# Reading an antibody interface on TusB

The surface this antibody covered on TusB, a subunit of a bacterial sulfurtransferase complex, was a patch of β-strands flanked by helices and loops. The strands offered a lysine, a tyrosine and a pair of valines. Around them lay an arginine, a methionine and several acidic side chains.

The target sequence: MLVLIKSSPDTDEGRRGLKMARDLSADIVFLQDGVYFALSEMIDGFCGTAYATEEDLALRGLRDRVNGVKVVGWEELVDMMADEEKVIGAI

The starting antibody Fv: VH: QVQLQESGPGLVKPSETLSLTCTVSGGFTEAQLQTWIRQPPGKGLEWIGYIRNSRRKRYNPSLKSRVTISVDTSKSQFSLKLSSVTAADTAVYYCATGLNGQMVSEDSFGVWGHGTTVTVSS VL: DIQMTQSPSSVSASVGDRVTITCRASQGITSSLAWYQQKPGKAPKLLIYAADNLESGVPSRFSGSGSGTDFTLTISSLQPEDFATYYCQQGWTVTITFGQGTKVEIK

Folding the sequences together gives this model.
Amino acid sequence: MLVLIKSSPDTDEGRRGLKMARDLSADIVFLQDGVYFALSEMIDGFCGTAYATEEDLALRGLRDRVNGVKVVGWEELVDMMADEEKVIGAI
Amino acid sequence: QVQLQESGPGLVKPSETLSLTCTVSGGFTEAQLQTWIRQPPGKGLEWIGYIRNSRRKRYNPSLKSRVTISVDTSKSQFSLKLSSVTAADTAVYYCATGLNGQMVSEDSFGVWGHGTTVTVSS
Amino acid sequence: DIQMTQSPSSVSASVGDRVTITCRASQGITSSLAWYQQKPGKAPKLLIYAADNLESGVPSRFSGSGSGTDFTLTISSLQPEDFATYYCQQGWTVTITFGQGTKVEIK
């Protein structure tokens, strides 16, 4: 299961999306403003694998500042979504 | 402590499928970056692919069309299939893993099998 | 893909010498670099992870440094058992790439 989060950590939507992924033991992909989670201690102790798109990180100057996420390109993200039985989002 | 051992045929005919198994002992739940790496004679290391957390597969783009990696949790095994082999696929094949608790942004392989030689020949 | 380029391709040195091997990534990988030692007929052995962390059981004469694109492995006092080929490897992206290797020969 894969949860896509586009909303930032300062939004209710972003925080609820993270909670949902934890409750479902899902993997997470952060995109758009959701990539700010990659600088956040909010994903510490997350049991699934967290990903962030390289393009969204680069646009925000965050590429060298990520913590606890695996960086993916758009082609890799499309492959991940195609392999999943259930994809939720983007939230 | 986690240990890995490769098994499978050492000789494969051209155009057939190479099939290898890695048996994990000493804690399968600790070995959650189930990886295949090969080394042609006299050459460097080439990553083939991995499965992360027994769920998420990634392959070397140059091999992707011919590679399948799979896991059998009940047998504590993961496997490699490489289709349509040629002499260029002759190599020592290693299974390897990173241990659970490793930073996902810093993948590395602390545990390796002994390697198994596969020769593609008529 | 991130290309990893090692230099030199080989080095001959005497016991007791300081040996430095470099690895350059084609784009920034933060500190997500590992170093491996491989002796003939053996599987690679992890020496250094995350650029500068010594793996358990590895002698303290080995050290790693670097961040971004440029990384080094240093052997402070070369021993006879350090004859091997050394590989760097990036683990920052979802794909894995190795350097081409550096062969260390003892004079």

Nothing was measured at the bench: all the structures and all the effects on binding came from a model's predictions.

We will label antibody residues HC for the heavy chain and LC for the light chain, leaving TusB residues unlabelled. Numbering is sequential along each chain and follows no antibody scheme. Each mutant was built on the baseline, the best design up to that point, and compared with it.

## HC S105A and HC D107S

Both changes lay in CDR-H3, where HC S105 grazed G68, V69 and K70, and HC D107 formed a salt bridge with K70. The modelled interface deteriorated sharply, and the baseline stood. The antibody could no longer be placed reliably on TusB. Losing the charge opposite K70 was a plausible cause, although neither change was tested alone.

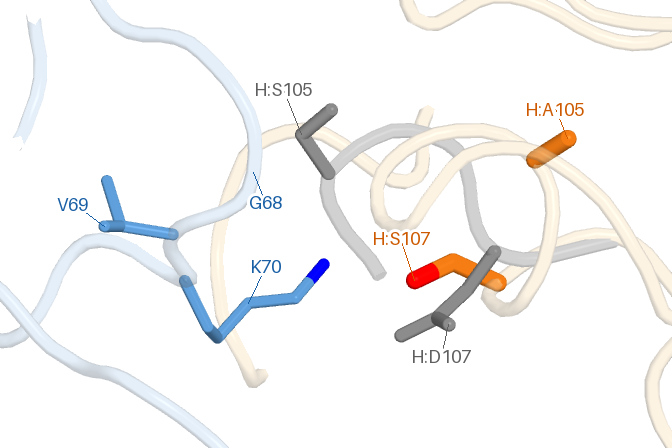
HC S105A and HC D107S, overlaid on the earlier pose, with old side chains gray, new ones orange, and target G68, V69 and K70 blue. Throughout, dashed lines are the polar contacts of just the one model drawn; the text follows the consensus of the predictions, so the two can differ.

## HC R52Q and HC D107N

HC R52, in CDR-H2, rested against T49 and held its positive charge near K70, the partner of HC D107. This mutant was predicted to bind far more weakly and was dropped. Again, no trustworthy pose emerged. Asparagine has roughly the shape of aspartate without the charge, which suggested that the charge mattered.

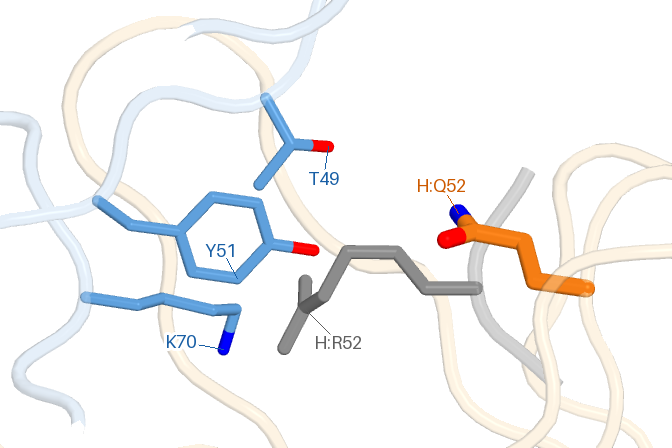
HC R52Q beside target T49, Y51 and K70.

## HC N100Q and HC M103R

In CDR-H3, HC N100 had no lasting contact with TusB, and HC M103 only brushed N67 and G68. The modelled interface improved, making this the baseline. HC Q100 stayed unengaged, while HC R103 hydrogen-bonded to N67. A long polar side chain may have suited that loop, though the gain belonged to the pair.

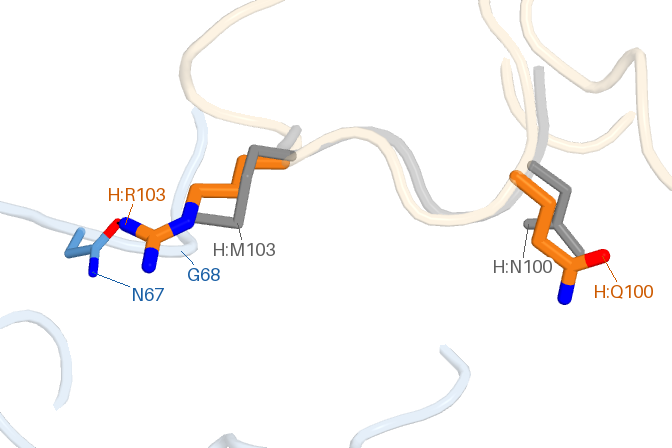
HC M103R and HC N100Q with target N67 and G68.

## HC G110R and LC W92Y

HC G110, in CDR-H3, made no stable contact. LC W92, in CDR-L3, lay against R63, V66 and V71, with a backbone hydrogen bond to K70. Tighter binding was predicted, and both changes were carried forward.

LC Y92 kept the packing, hydrogen-bonded to the backbone of R63, and paired its own backbone with that of V71. Tyrosine's combination of ring and hydroxyl probably fitted this site. HC R110 found no steady partner, but an indirect contribution remained possible.

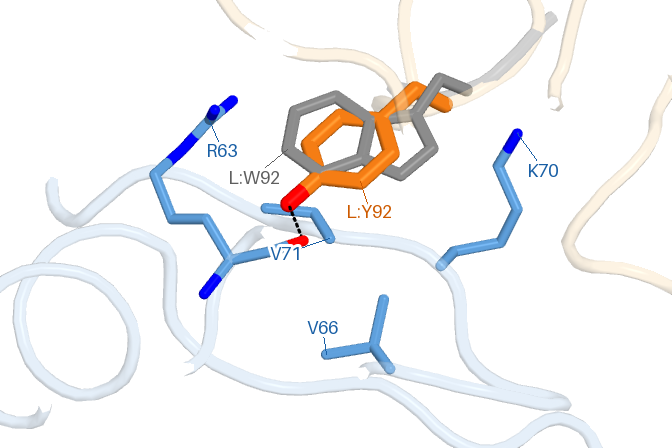
LC W92Y among target R63, V66, K70 and V71.

## HC S105R and LC V94I

HC S105 now sat against G68. LC V94, in CDR-L3, touched Y51, V72 and E76 and shared a backbone hydrogen bond with V71. The modelled interface deteriorated badly, so neither change was kept.

HC R105 added a hydrogen bond to N67, and LC I94 added contact with K70, while both kept their earlier partners. Crowding was conceivable, but the contacts did not explain the loss.

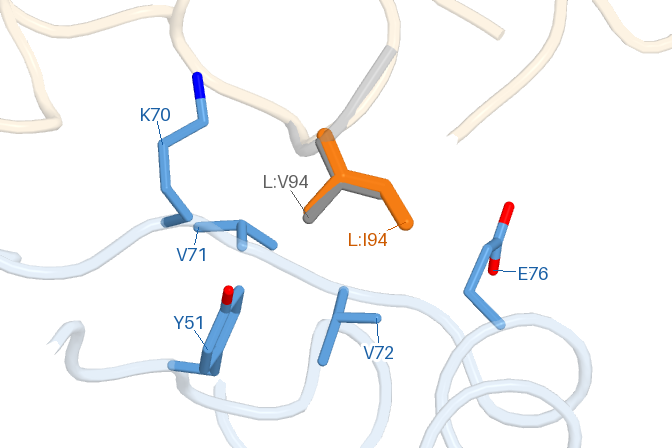
LC V94I with target Y51, K70, V71, V72 and E76.

## HC R58F

HC R58, in CDR-H2, leaned on M80. With this single change, the antibody was predicted to bind more tightly, and it became the baseline.

HC F58 reached Y51 and E76 as well as M80. Elsewhere, LC T95 gained contact with E76, and HC R52 left T49. A tyrosine and a methionine offer a largely nonpolar surface, which a phenyl ring probably covered better than a flexible, charged arginine.

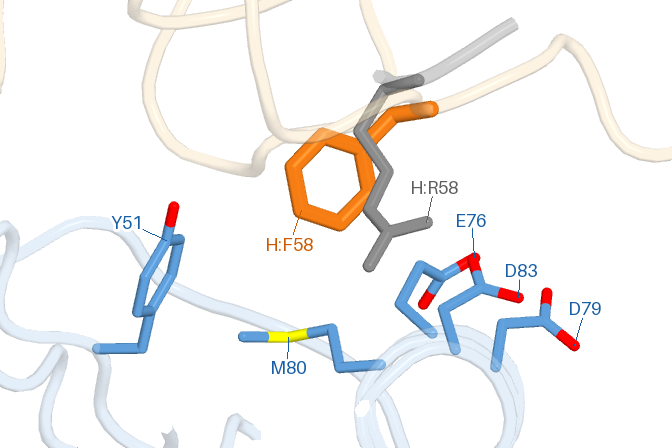
HC R58F near target Y51, E76, D79, M80 and D83.

## HC F58Y and LC Y92W

HC F58 touched Y51, E76 and M80, while LC Y92 lay against R63, V66 and V71 and bonded to the R63 backbone. Predicted binding became much weaker, and the baseline held.

HC Y58 hydrogen-bonded to Y51 but lost E76, as did LC T95. LC W92 gained E54 but gave up V66 and the bond to R63. Either ring could have been the poorer fit.

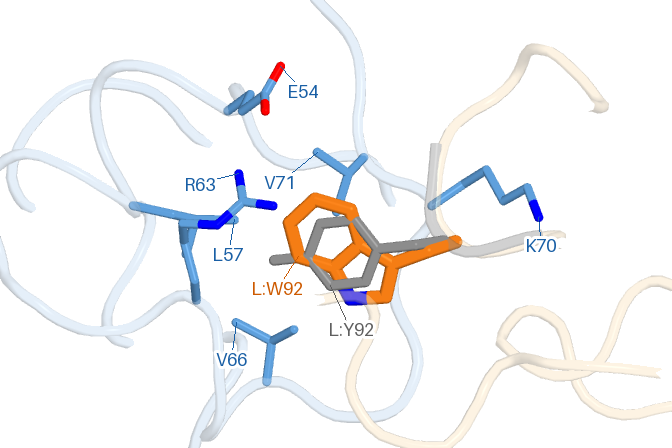
LC Y92W amid target E54, R63, V66 and V71.

## HC R52E and HC R103Y

HC R52 now pressed against K70 despite their like charges, and HC R103 only skimmed N67. The modelled interface was about as good as before, and the mutant was set aside.

HC E52 formed a salt bridge with K70 and a hydrogen bond to Y51, while HC Y103 remained marginal. However, LC G91 lost its bond to K70 and LC V94 lost Y51, perhaps cancelling the gains. Since HC R52 appeared replaceable, the earlier loss with HC R52Q and HC D107N pointed more toward the aspartate.

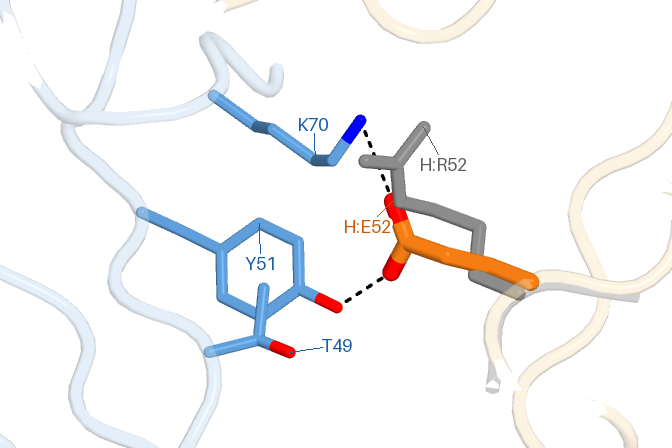
HC R52E with target T49, Y51 and K70.

## HC V104I

HC V104, in CDR-H3, lay across G68, V69 and K70. Predicted binding hardly moved, so valine stayed. HC I104 exchanged V69 for T49, apparently shifting the contact without improving it.

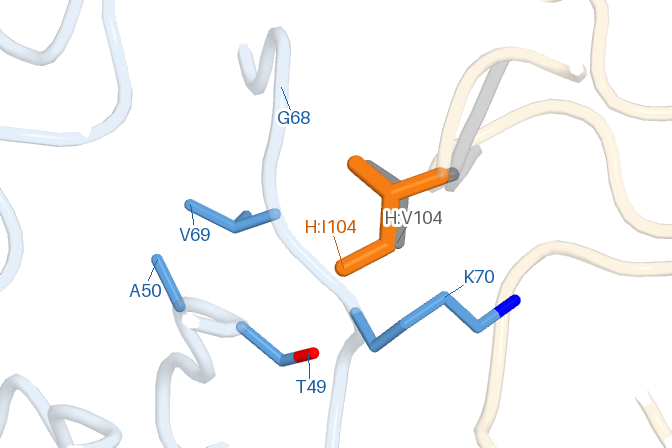
HC V104I beside target T49, G68, V69 and K70.

## LC T30I

LC T30, in CDR-L1, rested on D64. The modelled interface was essentially unchanged, and threonine was retained. LC I30 touched the same aspartate, which presumably offered little to a more hydrophobic side chain.

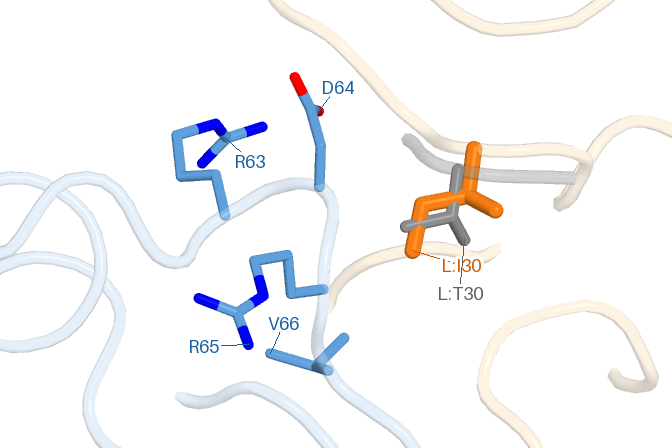
LC T30I along target R63, D64, R65 and V66.

## HC R55F and HC S108P

HC R55, in CDR-H2, formed salt bridges with D27 and E84, whereas HC S108, in CDR-H3, had no regular partner. The mutant was predicted to bind more tightly and took over as the baseline.

HC F55 lay against E84, with both bridges gone, and HC P108 made no lasting contact. The contacts alone did not account for the gain. Exposed salt bridges are often worth little, and proline may have stiffened the loop, but the two effects were never separated.

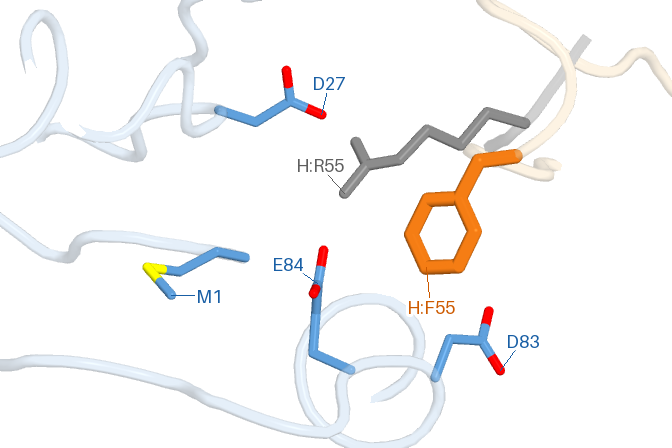
HC R55F near target D27, D83 and E84.

## HC V104D and LC G28W

HC V104 now touched just K70, and the backbone of LC G28, in CDR-L1, hydrogen-bonded to R63. The modelled interface deteriorated, and both changes were discarded.

HC D104 bonded to T49 and formed no salt bridge with K70. LC W28 settled on D64 and lost its bond to R63, while LC Q27 and LC Y92 stopped packing against that arginine. Either losing nonpolar contact with K70 or disturbing the R63 site could have been responsible.

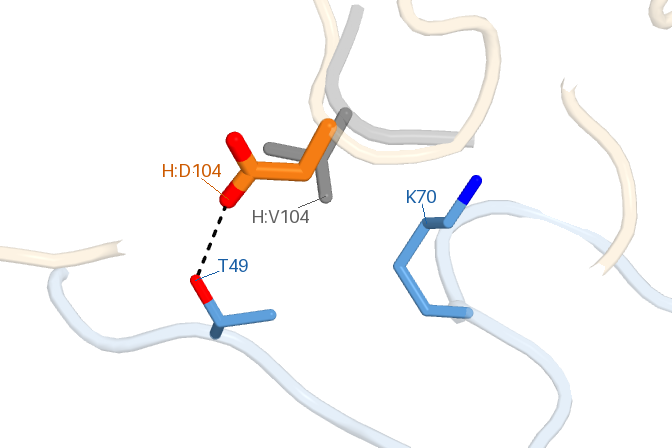
HC V104D with target T49 and K70.

## LC G28A and LC T95P

LC G28 held R63 through its backbone, and LC T95, in CDR-L3, contacted E76. Far weaker binding was predicted, leaving the baseline in place.

LC A28 preserved its bond, but LC P95 lost E76, and HC V104 and HC D107 no longer nestled against K70. Proline may have distorted CDR-L3, though a cost from the alanine could not be excluded.

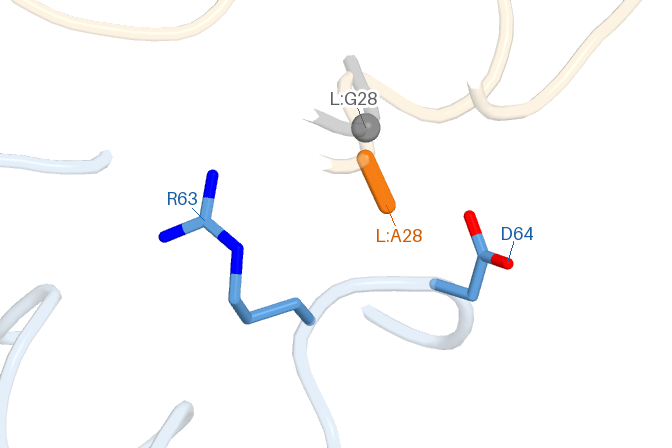
LC G28A beside target R63 and D64.

## HC V104P and LC T95L

HC V104 sat against K70, and LC T95 against E76. The modelled interface held level, and the pair was not adopted. HC P104 touched T49 and K70, with a backbone hydrogen bond to the lysine, and LC L95 still reached E76. Both positions seemed to tolerate changes that preserved their contacts.

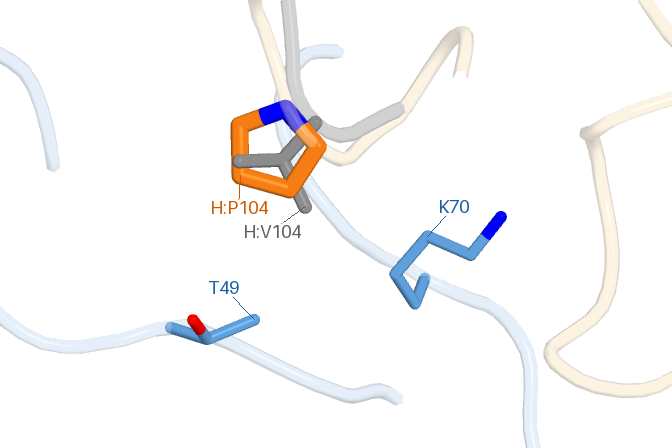
HC V104P next to target T49 and K70.

## LC T93S

LC T93, in CDR-L3, touched V71 and bonded to K70 through its backbone. Predicted binding was about the same, so the baseline remained. LC S93 kept the bond and lost V71, while the CDR-L1 backbone switched its hydrogen bonding from R63 to D64. The threonine's methyl group appeared dispensable.

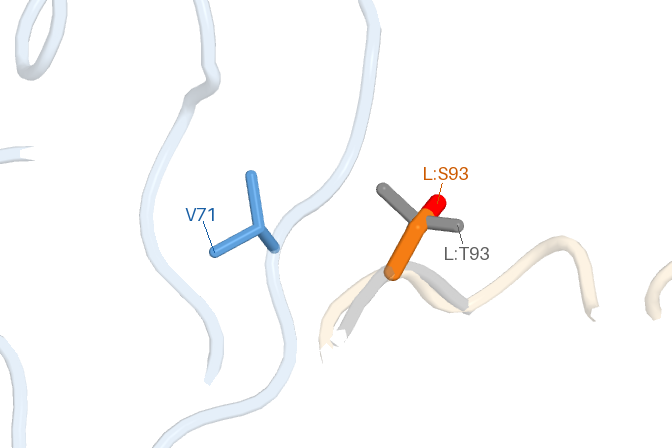
LC T93S with target V71.

## The design with HC R55F, R58F, N100Q, M103R, S108P, G110R and LC W92Y

The best design overall was the baseline reached with HC R55F and HC S108P. It was predicted to bind far more tightly than the start, with a confidently modelled interface.

Its sequence: VH: QVQLQESGPGLVKPSETLSLTCTVSGGFTEAQLQTWIRQPPGKGLEWIGYIRNSFRKFYNPSLKSRVTISVDTSKSQFSLKLSSVTAADTAVYYCATGLQGQRVSEDPFRVWGHGTTVTVSS VL: DIQMTQSPSSVSASVGDRVTITCRASQGITSSLAWYQQKPGKAPKLLIYAADNLESGVPSRFSGSGSGTDFTLTISSLQPEDFATYYCQQGYTVTITFGQGTKVEIK

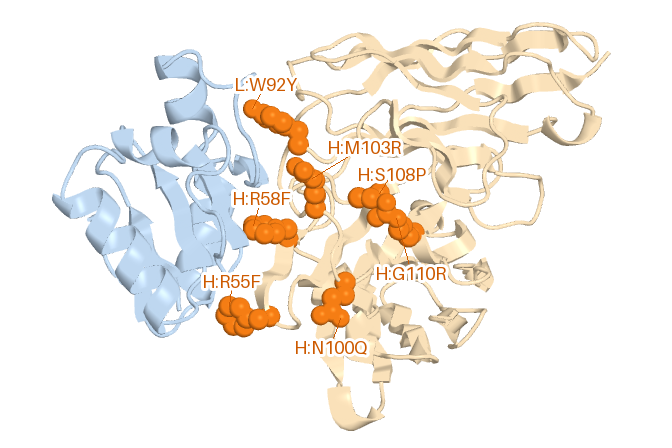
The final complex, with TusB pale blue, the antibody pale orange, and side chains that differ from the start as orange spheres.

So what did TusB want from a binder? The predictions favored surrounding K70 with an acidic side chain at HC 107, a nonpolar one at HC 104, and backbone hydrogen bonds from LC 91 and LC 93. They favored phenylalanine at HC 58, against Y51, E76 and M80, the only gain traced to a single change.

In CDR-L3, the better designs carried tyrosine at LC 92 against R63, V66 and V71, valine at LC 94, and a residue at LC 95 that reached E76. HC R56 and HC K64 supplied positive charges to the acidic flank, although neither was varied, while HC 55 accepted an aromatic ring.

The warnings all came from paired changes and were therefore less certain. The predictions disfavored neutralizing HC D107, putting an acid at HC 104, enlarging HC S105 and LC V94 together, replacing LC G28, placing proline at LC 95, and combining tyrosine at HC 58 with tryptophan at LC 92.